Side-chain changes in a minibinder against CheY

The target is CheY from Cyanophyceae, a member of the response regulator family of bacterial signalling proteins.

Target sequence: MANILVVDDSSLYLELARQALVDHGHQVELANNGQEALQSVANKKPDLILLDIVMPEMNGYDVLRSLKKSAENATIPVILCSTKGEDFDKYWGLKQGANAYLTKPYEPTELLLLVQEQLTAARNS

Starting 64-residue minibinder: HLPYEAVKAIYESYKRLKEAIKRVDRPGEGNQEELKEFFLDRLEKGIEFWRRELEKAKRRAGIN

Co-folded model of the target and the binder:
């Protein structure tokens, strides 16, 4: 069981992720923009963040950079999420400090597997 | 091969996901209706896939 922050400006992706993660025993916080995401992290540090890249004003890379500036928050595993799924997009996301990359559209089982892998990796590091 | 109980849990989760997505309100966003239909279509296909996997898991476990 973990506390997971899901950040996406799409109500459909927020609900898909929320329901899938809750069904598998996680607690979920939602944010629909980058500023709301950073406020949520400041209020309660999550165990993992699922972070959409394409959002208005403050995109996912802006959020990721802000997280990495804080020693407290820099260790939170981040899964980036985007419709761009080419090898370069994944390489770039990982180079920016994300721990994993999930291509939209994704199956709920893909999300769940990746979340478990990243939670396990964080415990062992 | 996943054990029967794990396959059953996935199948039931997909059914709950479909119902949850049906209830998402999307006022004033033109492409959200198409995205909702896309999600529902993918979830329905997933329900069918995992229903078949559940039947296979039942047979492997000797459940009628």
């Amino acid at each position: 069981m973990a506390n997971i922050l899901v950040v996406d400006d799409s109500s459909l992706y927020l609900e898909l992720a929320r329901q899938a993660l809750v069904d598998h025993g996680h607690q979920v916080e939602l944010a629909n923009n980058g500023q709301e995401a950073l406020q949520s992290v400041a209020n309660k540090k999550p165990d993992l963040i699922l972070l959409d890249i394409v959002m208005p004003e403050m995109n996912g890379y802006d959020v990721l950079r802000s997280l990495k500036k804080s020693a407290e928050n820099a260790t939170i595993p981040v899964i980036l999420c985007s419709t761009k799924g080419e090898d370069f997009d994944k390489y770039w996301g990982l180079k920016q400090g994300a721990n994993a990359y999930l291509t939209k559209p994704y199956e709920p089982t893909e999300l769940l597997l990746l979340v478990q892998e990243q939670l396990t990796a964080a415990r062992n590091s | 091969h996943l054990p029967y109980e794990a396959v059953k849990a996935i199948y039931e989760s997909y059914k709950r996901l479909k119902e949850a997505i049906k209830r998402v309100d999307r006022p004033g966003e033109g492409n959200q209706e198409e995205l909702k239909e896309f999600f529902l279509d993918r979830l329905e296909k997933g329900i069918e896939f995992w229903r078949r996997e559940l039947e296979k898991a039942k047979r492997r476990a000797g459940i009628n």

The site on the target joins a mostly helical stretch, Ser10 to His24, with Pro105 to Thr109, where a loop enters another helix. It offers hydrophobic residues such as Leu12, Leu16 and Pro108 alongside the acidic Glu15, Asp23 and Glu107. Two binder helices lie against it.

Every structure and binding effect described here is computed, not measured. Each variant is compared with the working design, the best one so far.

Problem. Arg42, in the binder's second helix, touches target Pro105 and forms a salt bridge with Glu107. Determine whether predicted binding rises after R42Q.

Solution. Yes, it rises, and R42Q enters the working design. Glutamine hydrogen-bonds to the target's Tyr106 backbone and to Glu107, against which it also rests. Here these contacts seem to outweigh the lost salt bridge.

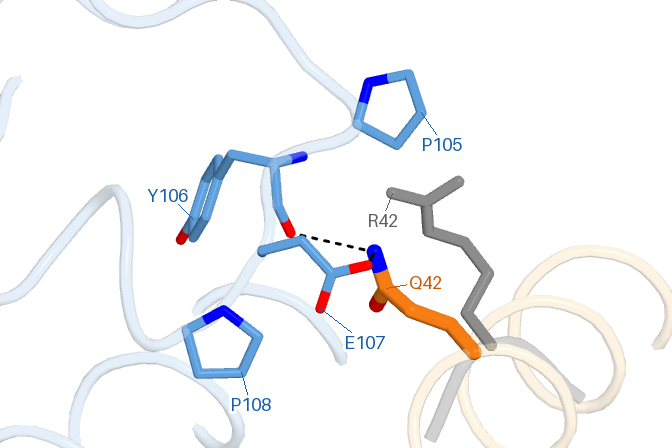
R42Q beside target Pro105 to Pro108, with the old side chain gray, the new one orange and target residues blue. These views use one predicted model apiece and draw its polar contacts as dashes; the text counts only contacts that most of the models share.

Problem. Ala20, in the binder's first helix, lies against target Glu15 and Gln19. What does A20L do to binding?

Solution. It greatly weakens predicted binding, and no reliable pose emerges. Leucine may be too bulky to fit so near the target helix. Alanine stays.

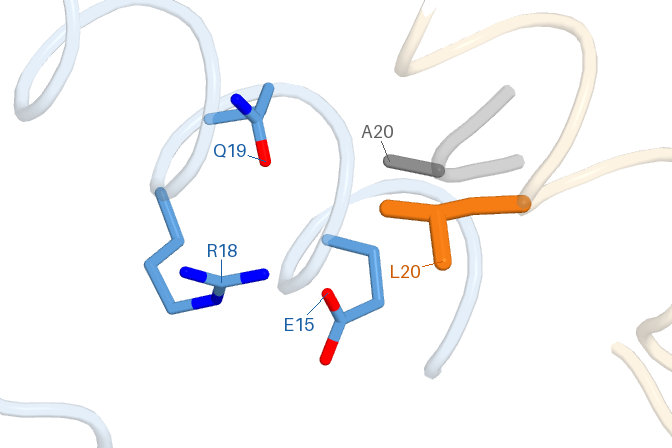
A20L near target Glu15, Arg18 and Gln19.

Problem. Tyr14, in the binder's first helix, hydrogen-bonds to target Glu107 and covers Pro108 and Thr109. Does the Y14H variant bind more tightly than the working design?

Solution. No; predicted binding is far weaker, and the binder cannot be placed with confidence. The shorter histidine probably cannot supply both tyrosine's hydrogen bond and its packing.

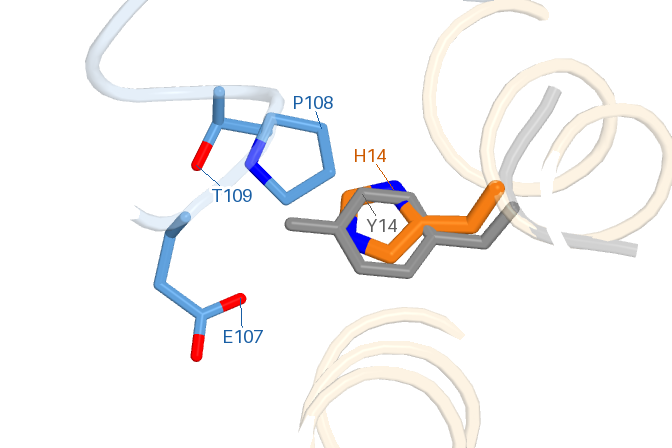
Y14H, overlaid on the working design's pose, with target Glu107, Pro108 and Thr109.

Problem. Lys36, in the binder's second helix, rests on target Leu12. Determine whether modelled binding rises after K36Y.

Solution. No, it falls sharply. Tyrosine still meets Leu12, but binder Arg23 now approaches the like-charged target Arg18. Binder Gln42 loses its backbone hydrogen bond, and binder Ser13 its packing against target Asp23. The ring may shift the whole binder.

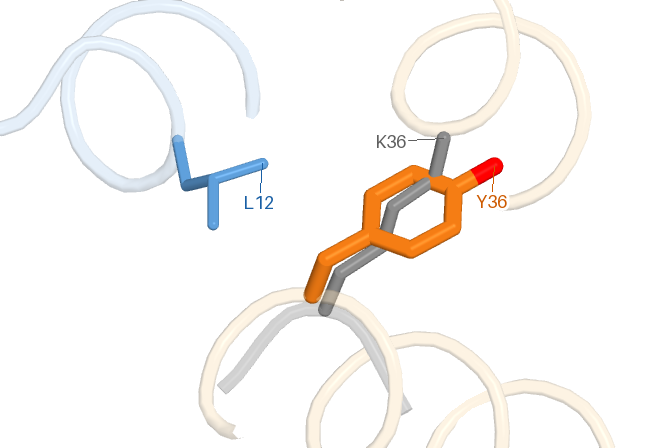
K36Y beside target Leu12.

Problem. Leu35, in the binder's second helix, contacts target Leu12 and Tyr13. What does L35M do to binding?

Solution. It weakens computed binding severely. Methionine keeps only Leu12, while binder Phe39 leaves target Leu16 and binder Gln42 leaves target Glu107. Leucine's branched shape may seat this helix better than a flexible chain does.

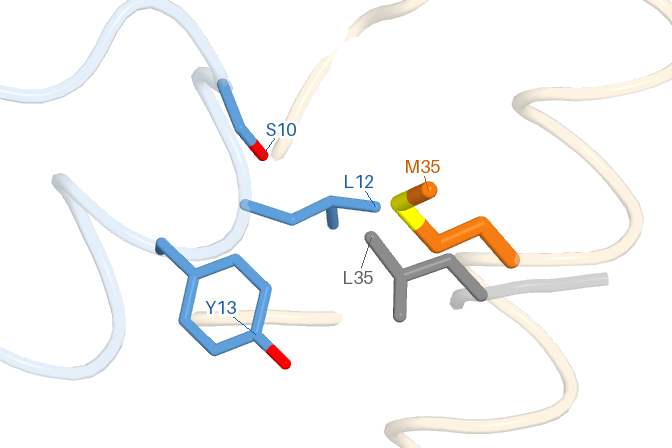
L35M with target Ser10, Leu12 and Tyr13.

Problem. Ser13, in the binder's first helix, touches and hydrogen-bonds to target Asp23. Is the S13A variant predicted to bind more tightly?

Solution. No; it is predicted to bind more weakly. Alanine still touches Asp23 but has no hydroxyl to offer the carboxylate, a likely cause. Hydrogen bonds to target Glu107 from binder Tyr14, and to target Tyr106 from binder Gln42, also disappear. The working design still carries only R42Q.

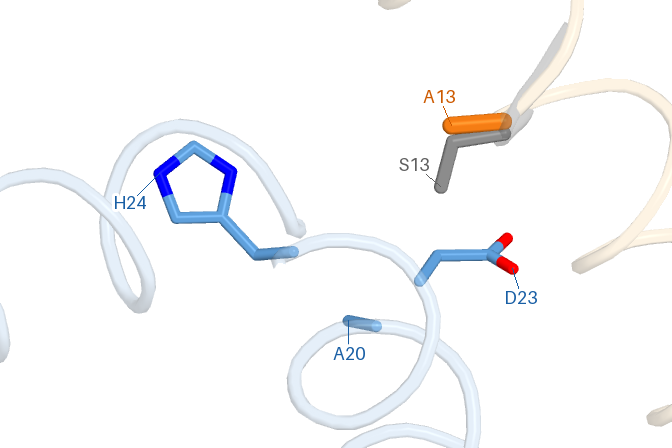
S13A near target Ala20, Asp23 and His24.

Problem. Phe39, in the binder's second helix, sits against target Leu12, Tyr13 and Leu16. Determine whether predicted binding rises after F39L.

Solution. Yes, it rises, and F39L is kept. Leucine touches only Tyr13, while binder Arg26 now reaches target Ser11. The contacts do not readily explain the gain, though a smaller side chain might let the binder settle more easily.

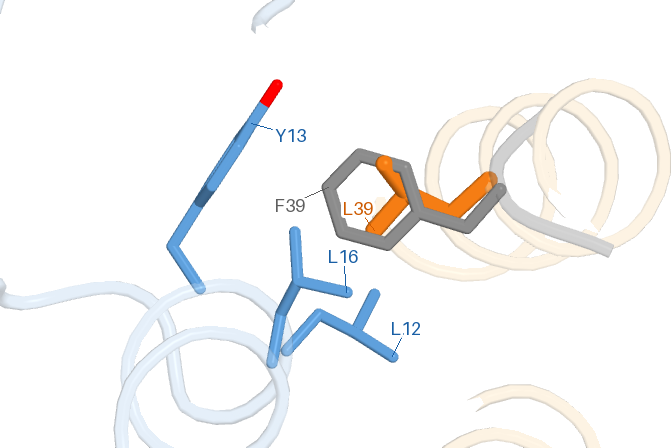
F39L with target Leu12, Tyr13 and Leu16.

Problem. Ile10, in the binder's first helix, leans on target Thr109. What does I10L do to binding?

Solution. Nothing notable; predicted binding holds steady, and isoleucine stays. Leucine only grazes target His24, Thr109 and Leu112, and binder Arg26 leaves target Ser11, suggesting that these contacts count for little.

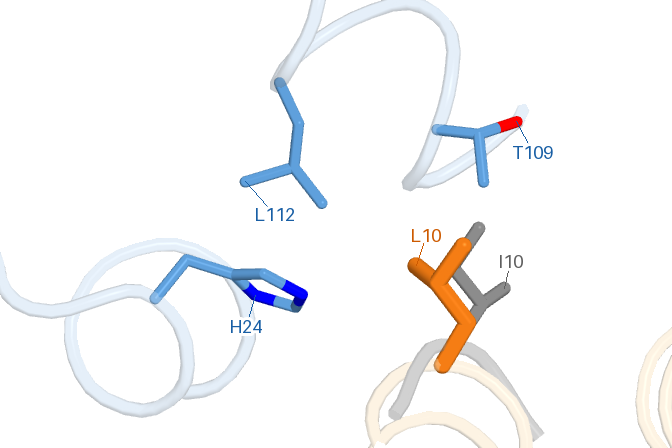
I10L near target His24, Thr109 and Leu112.

Problem. Trp50, in the binder's second helix, also lies on target Thr109. Does the W50N variant bind more tightly than the working design?

Solution. No; modelled binding is weaker. Asparagine makes no lasting contact, and binder Ser13 no longer packs against target Asp23. A small polar group probably cannot span the gap that the indole ring fills.

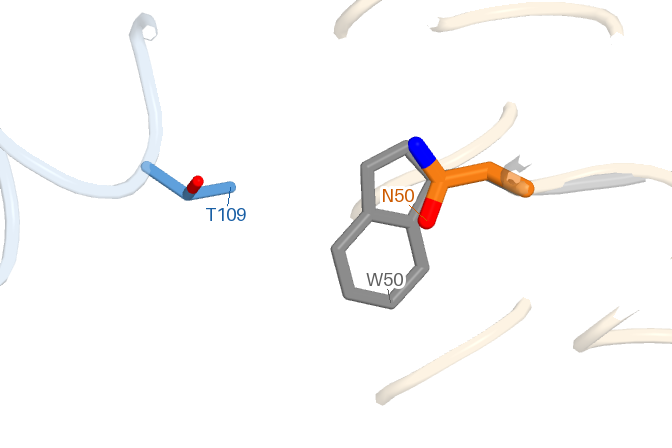
W50N beside target Thr109.

Problem. Binder Trp50 therefore remains against target Thr109. Determine whether computed binding rises after W50S.

Solution. No, it falls steeply, leaving the pose uncertain. Serine is smaller still, which supports the idea that this position needs bulk.

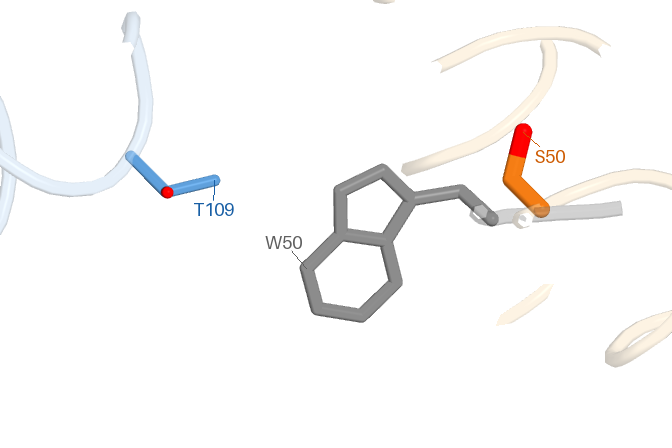
W50S beside target Thr109.

Problem. Binder Gln42 hydrogen-bonds to the target's Tyr106 backbone and to Glu107. What does Q42A do to binding?

Solution. It weakens predicted binding greatly. Alanine has no stable hold on the target, and binder Ser13 again loses its packing against target Asp23. A methyl group appears too short to reach the loop.

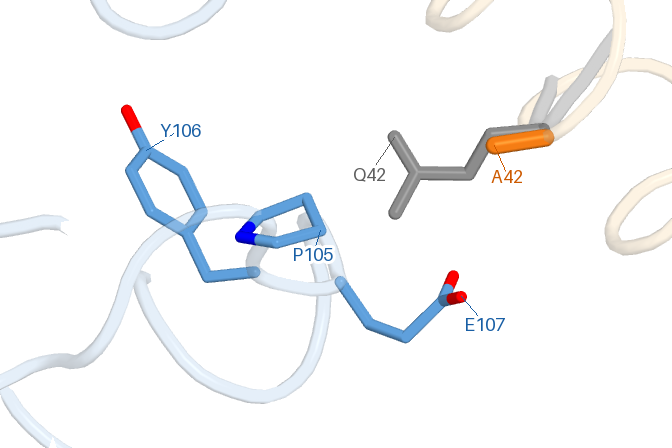
Q42A with target Pro105, Tyr106 and Glu107.

Problem. Leu17, in the binder's first helix, nestles among target Leu16, Gln19, Ala20 and Pro108. Does the L17I variant bind the target more tightly?

Solution. Yes, it is predicted to, and L17I joins F39L/R42Q. Isoleucine keeps the same partners, while binder Arg16 gains target Gln19 and binder Leu43 moves from target Leu16 to Pro108. Branching nearer the backbone may improve the surrounding fit.

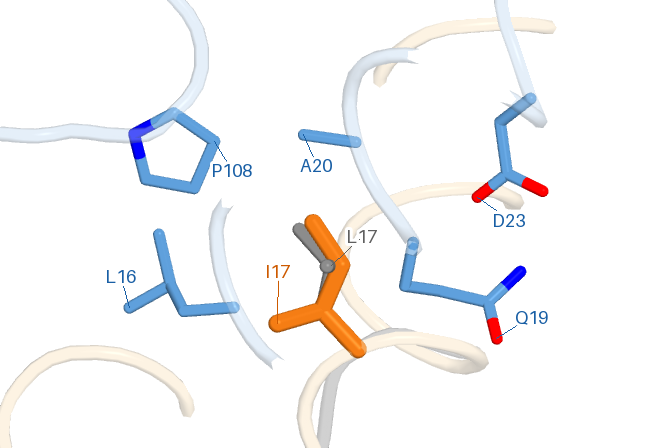
L17I among target Leu16, Gln19, Ala20, Asp23 and Pro108.

Problem. In this working design, binder Ile10 still touches target Thr109. Determine whether predicted binding rises after I10L now.

Solution. No, it stays flat, and the change is set aside. Leucine rests on Thr109 too, so either isomer seems adequate.

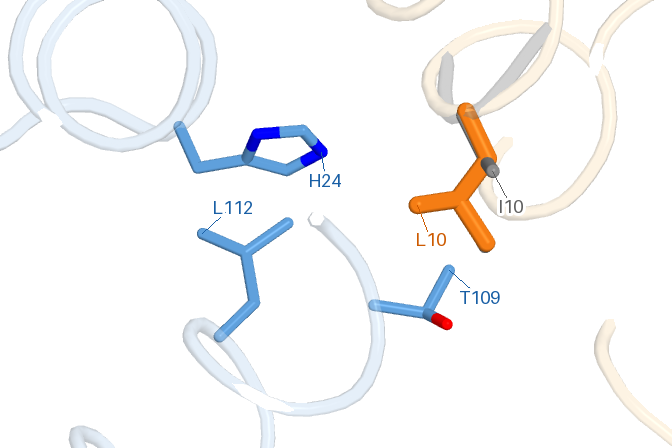
I10L with target His24, Thr109 and Leu112.

Problem. Asn31, in the binder's second helix, makes no persistent contact with the target. What does N31D do to binding?

Solution. Modelled binding holds steady, and asparagine stays. Aspartate is equally unengaged, so its charge is probably too remote to matter.

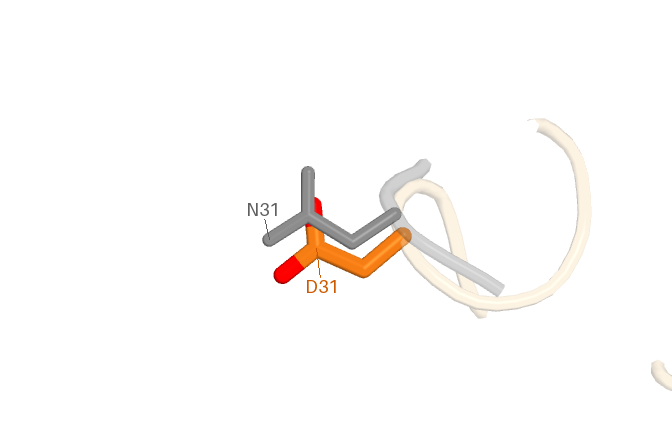
N31D, with no target residue near enough to draw.

Problem. Binder Gln42 now hydrogen-bonds to the target's Tyr106 backbone and simply rests against Glu107. Does the Q42R variant bind more tightly than the working design?

Solution. No; predicted binding is essentially unchanged, and glutamine stays. Arginine recovers target Pro105 and the Glu107 salt bridge. Glutamine's earlier advantage apparently depends on context, perhaps on the Glu107 hydrogen bond it has since lost.

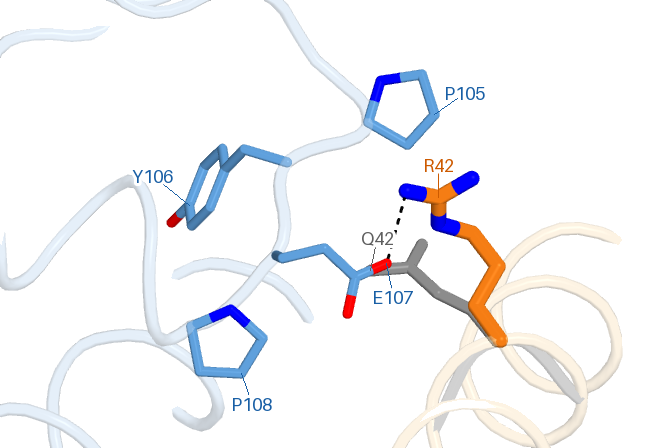
Q42R beside target Pro105 to Pro108.

Problem. Binder Gln42 still engages target Tyr106 and Glu107. Determine whether computed binding rises after Q42M.

Solution. No, it stays level, and the change is not kept. Methionine lies against both residues without hydrogen bonds. Taken with alanine and arginine, this suggests that reaching the loop matters more than any particular bond.

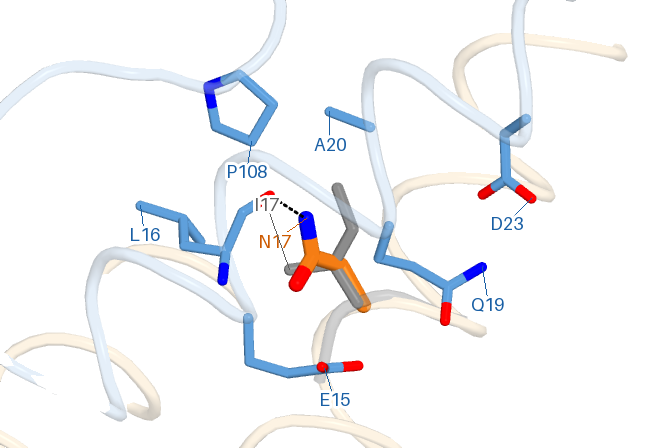
I17N among target Glu15, Leu16, Gln19, Ala20, Asp23 and Pro108.



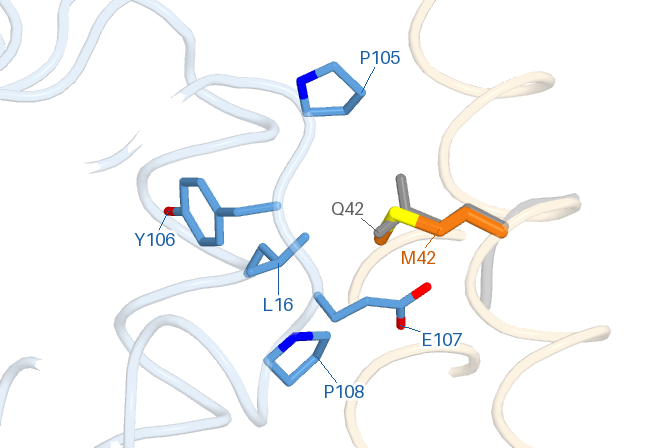
Q42M with target Leu16 and Pro105 to Pro108.

Problem. One variant, I17N, belongs between Q42R and Q42M and starts from the same working design. Binder Ile17 sits among target Leu16, Gln19, Ala20 and Pro108. What does I17N do to binding?

Solution. It weakens predicted binding, so isoleucine stays. Asparagine hydrogen-bonds to the target's Leu16 backbone and touches Leu16 and Gln19, but gives up Ala20 and Pro108. The new bond probably cannot repay the lost hydrophobic packing.

The best design overall is L17I/F39L/R42Q, with a confidently modelled interface and far better predicted binding than the start.

Final sequence: HLPYEAVKAIYESYKRIKEAIKRVDRPGEGNQEELKEFLLDQLEKGIEFWRRELEKAKRRAGIN

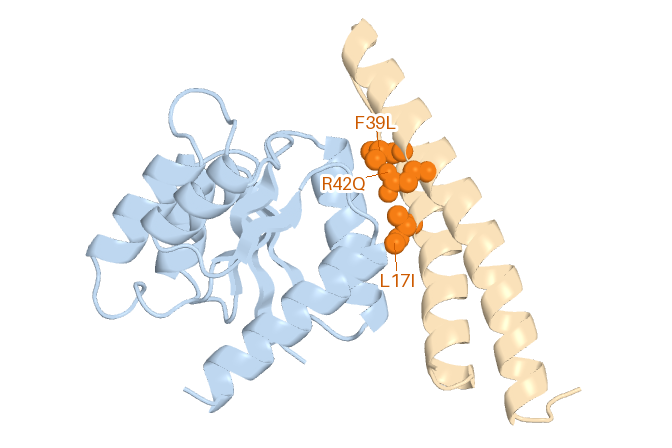
The final complex, with the target pale blue, the binder pale orange and the side chains of L17I/F39L/R42Q as orange spheres.

What, then, does this target want? On the binder's first helix, the predictions favor isoleucine at 17 to bridge target Leu16 and Pro108, tyrosine at 14 for target Glu107 to Thr109, a serine hydroxyl at 13 for target Asp23, and a small alanine at 20. On the second, they favor leucines at 35 and 39 beside target Tyr13, lysine over tyrosine at 36, a side chain at 42 long enough to reach the target loop, and tryptophan at 50. Binder positions 10 and 31 tolerate the conservative changes tried. The predictions argue against added bulk at 20, the aromatic rings tried at 36 and 39, methionine at 35, a polar residue at 17, and trimming the side chains at 13, 14, 42 or 50.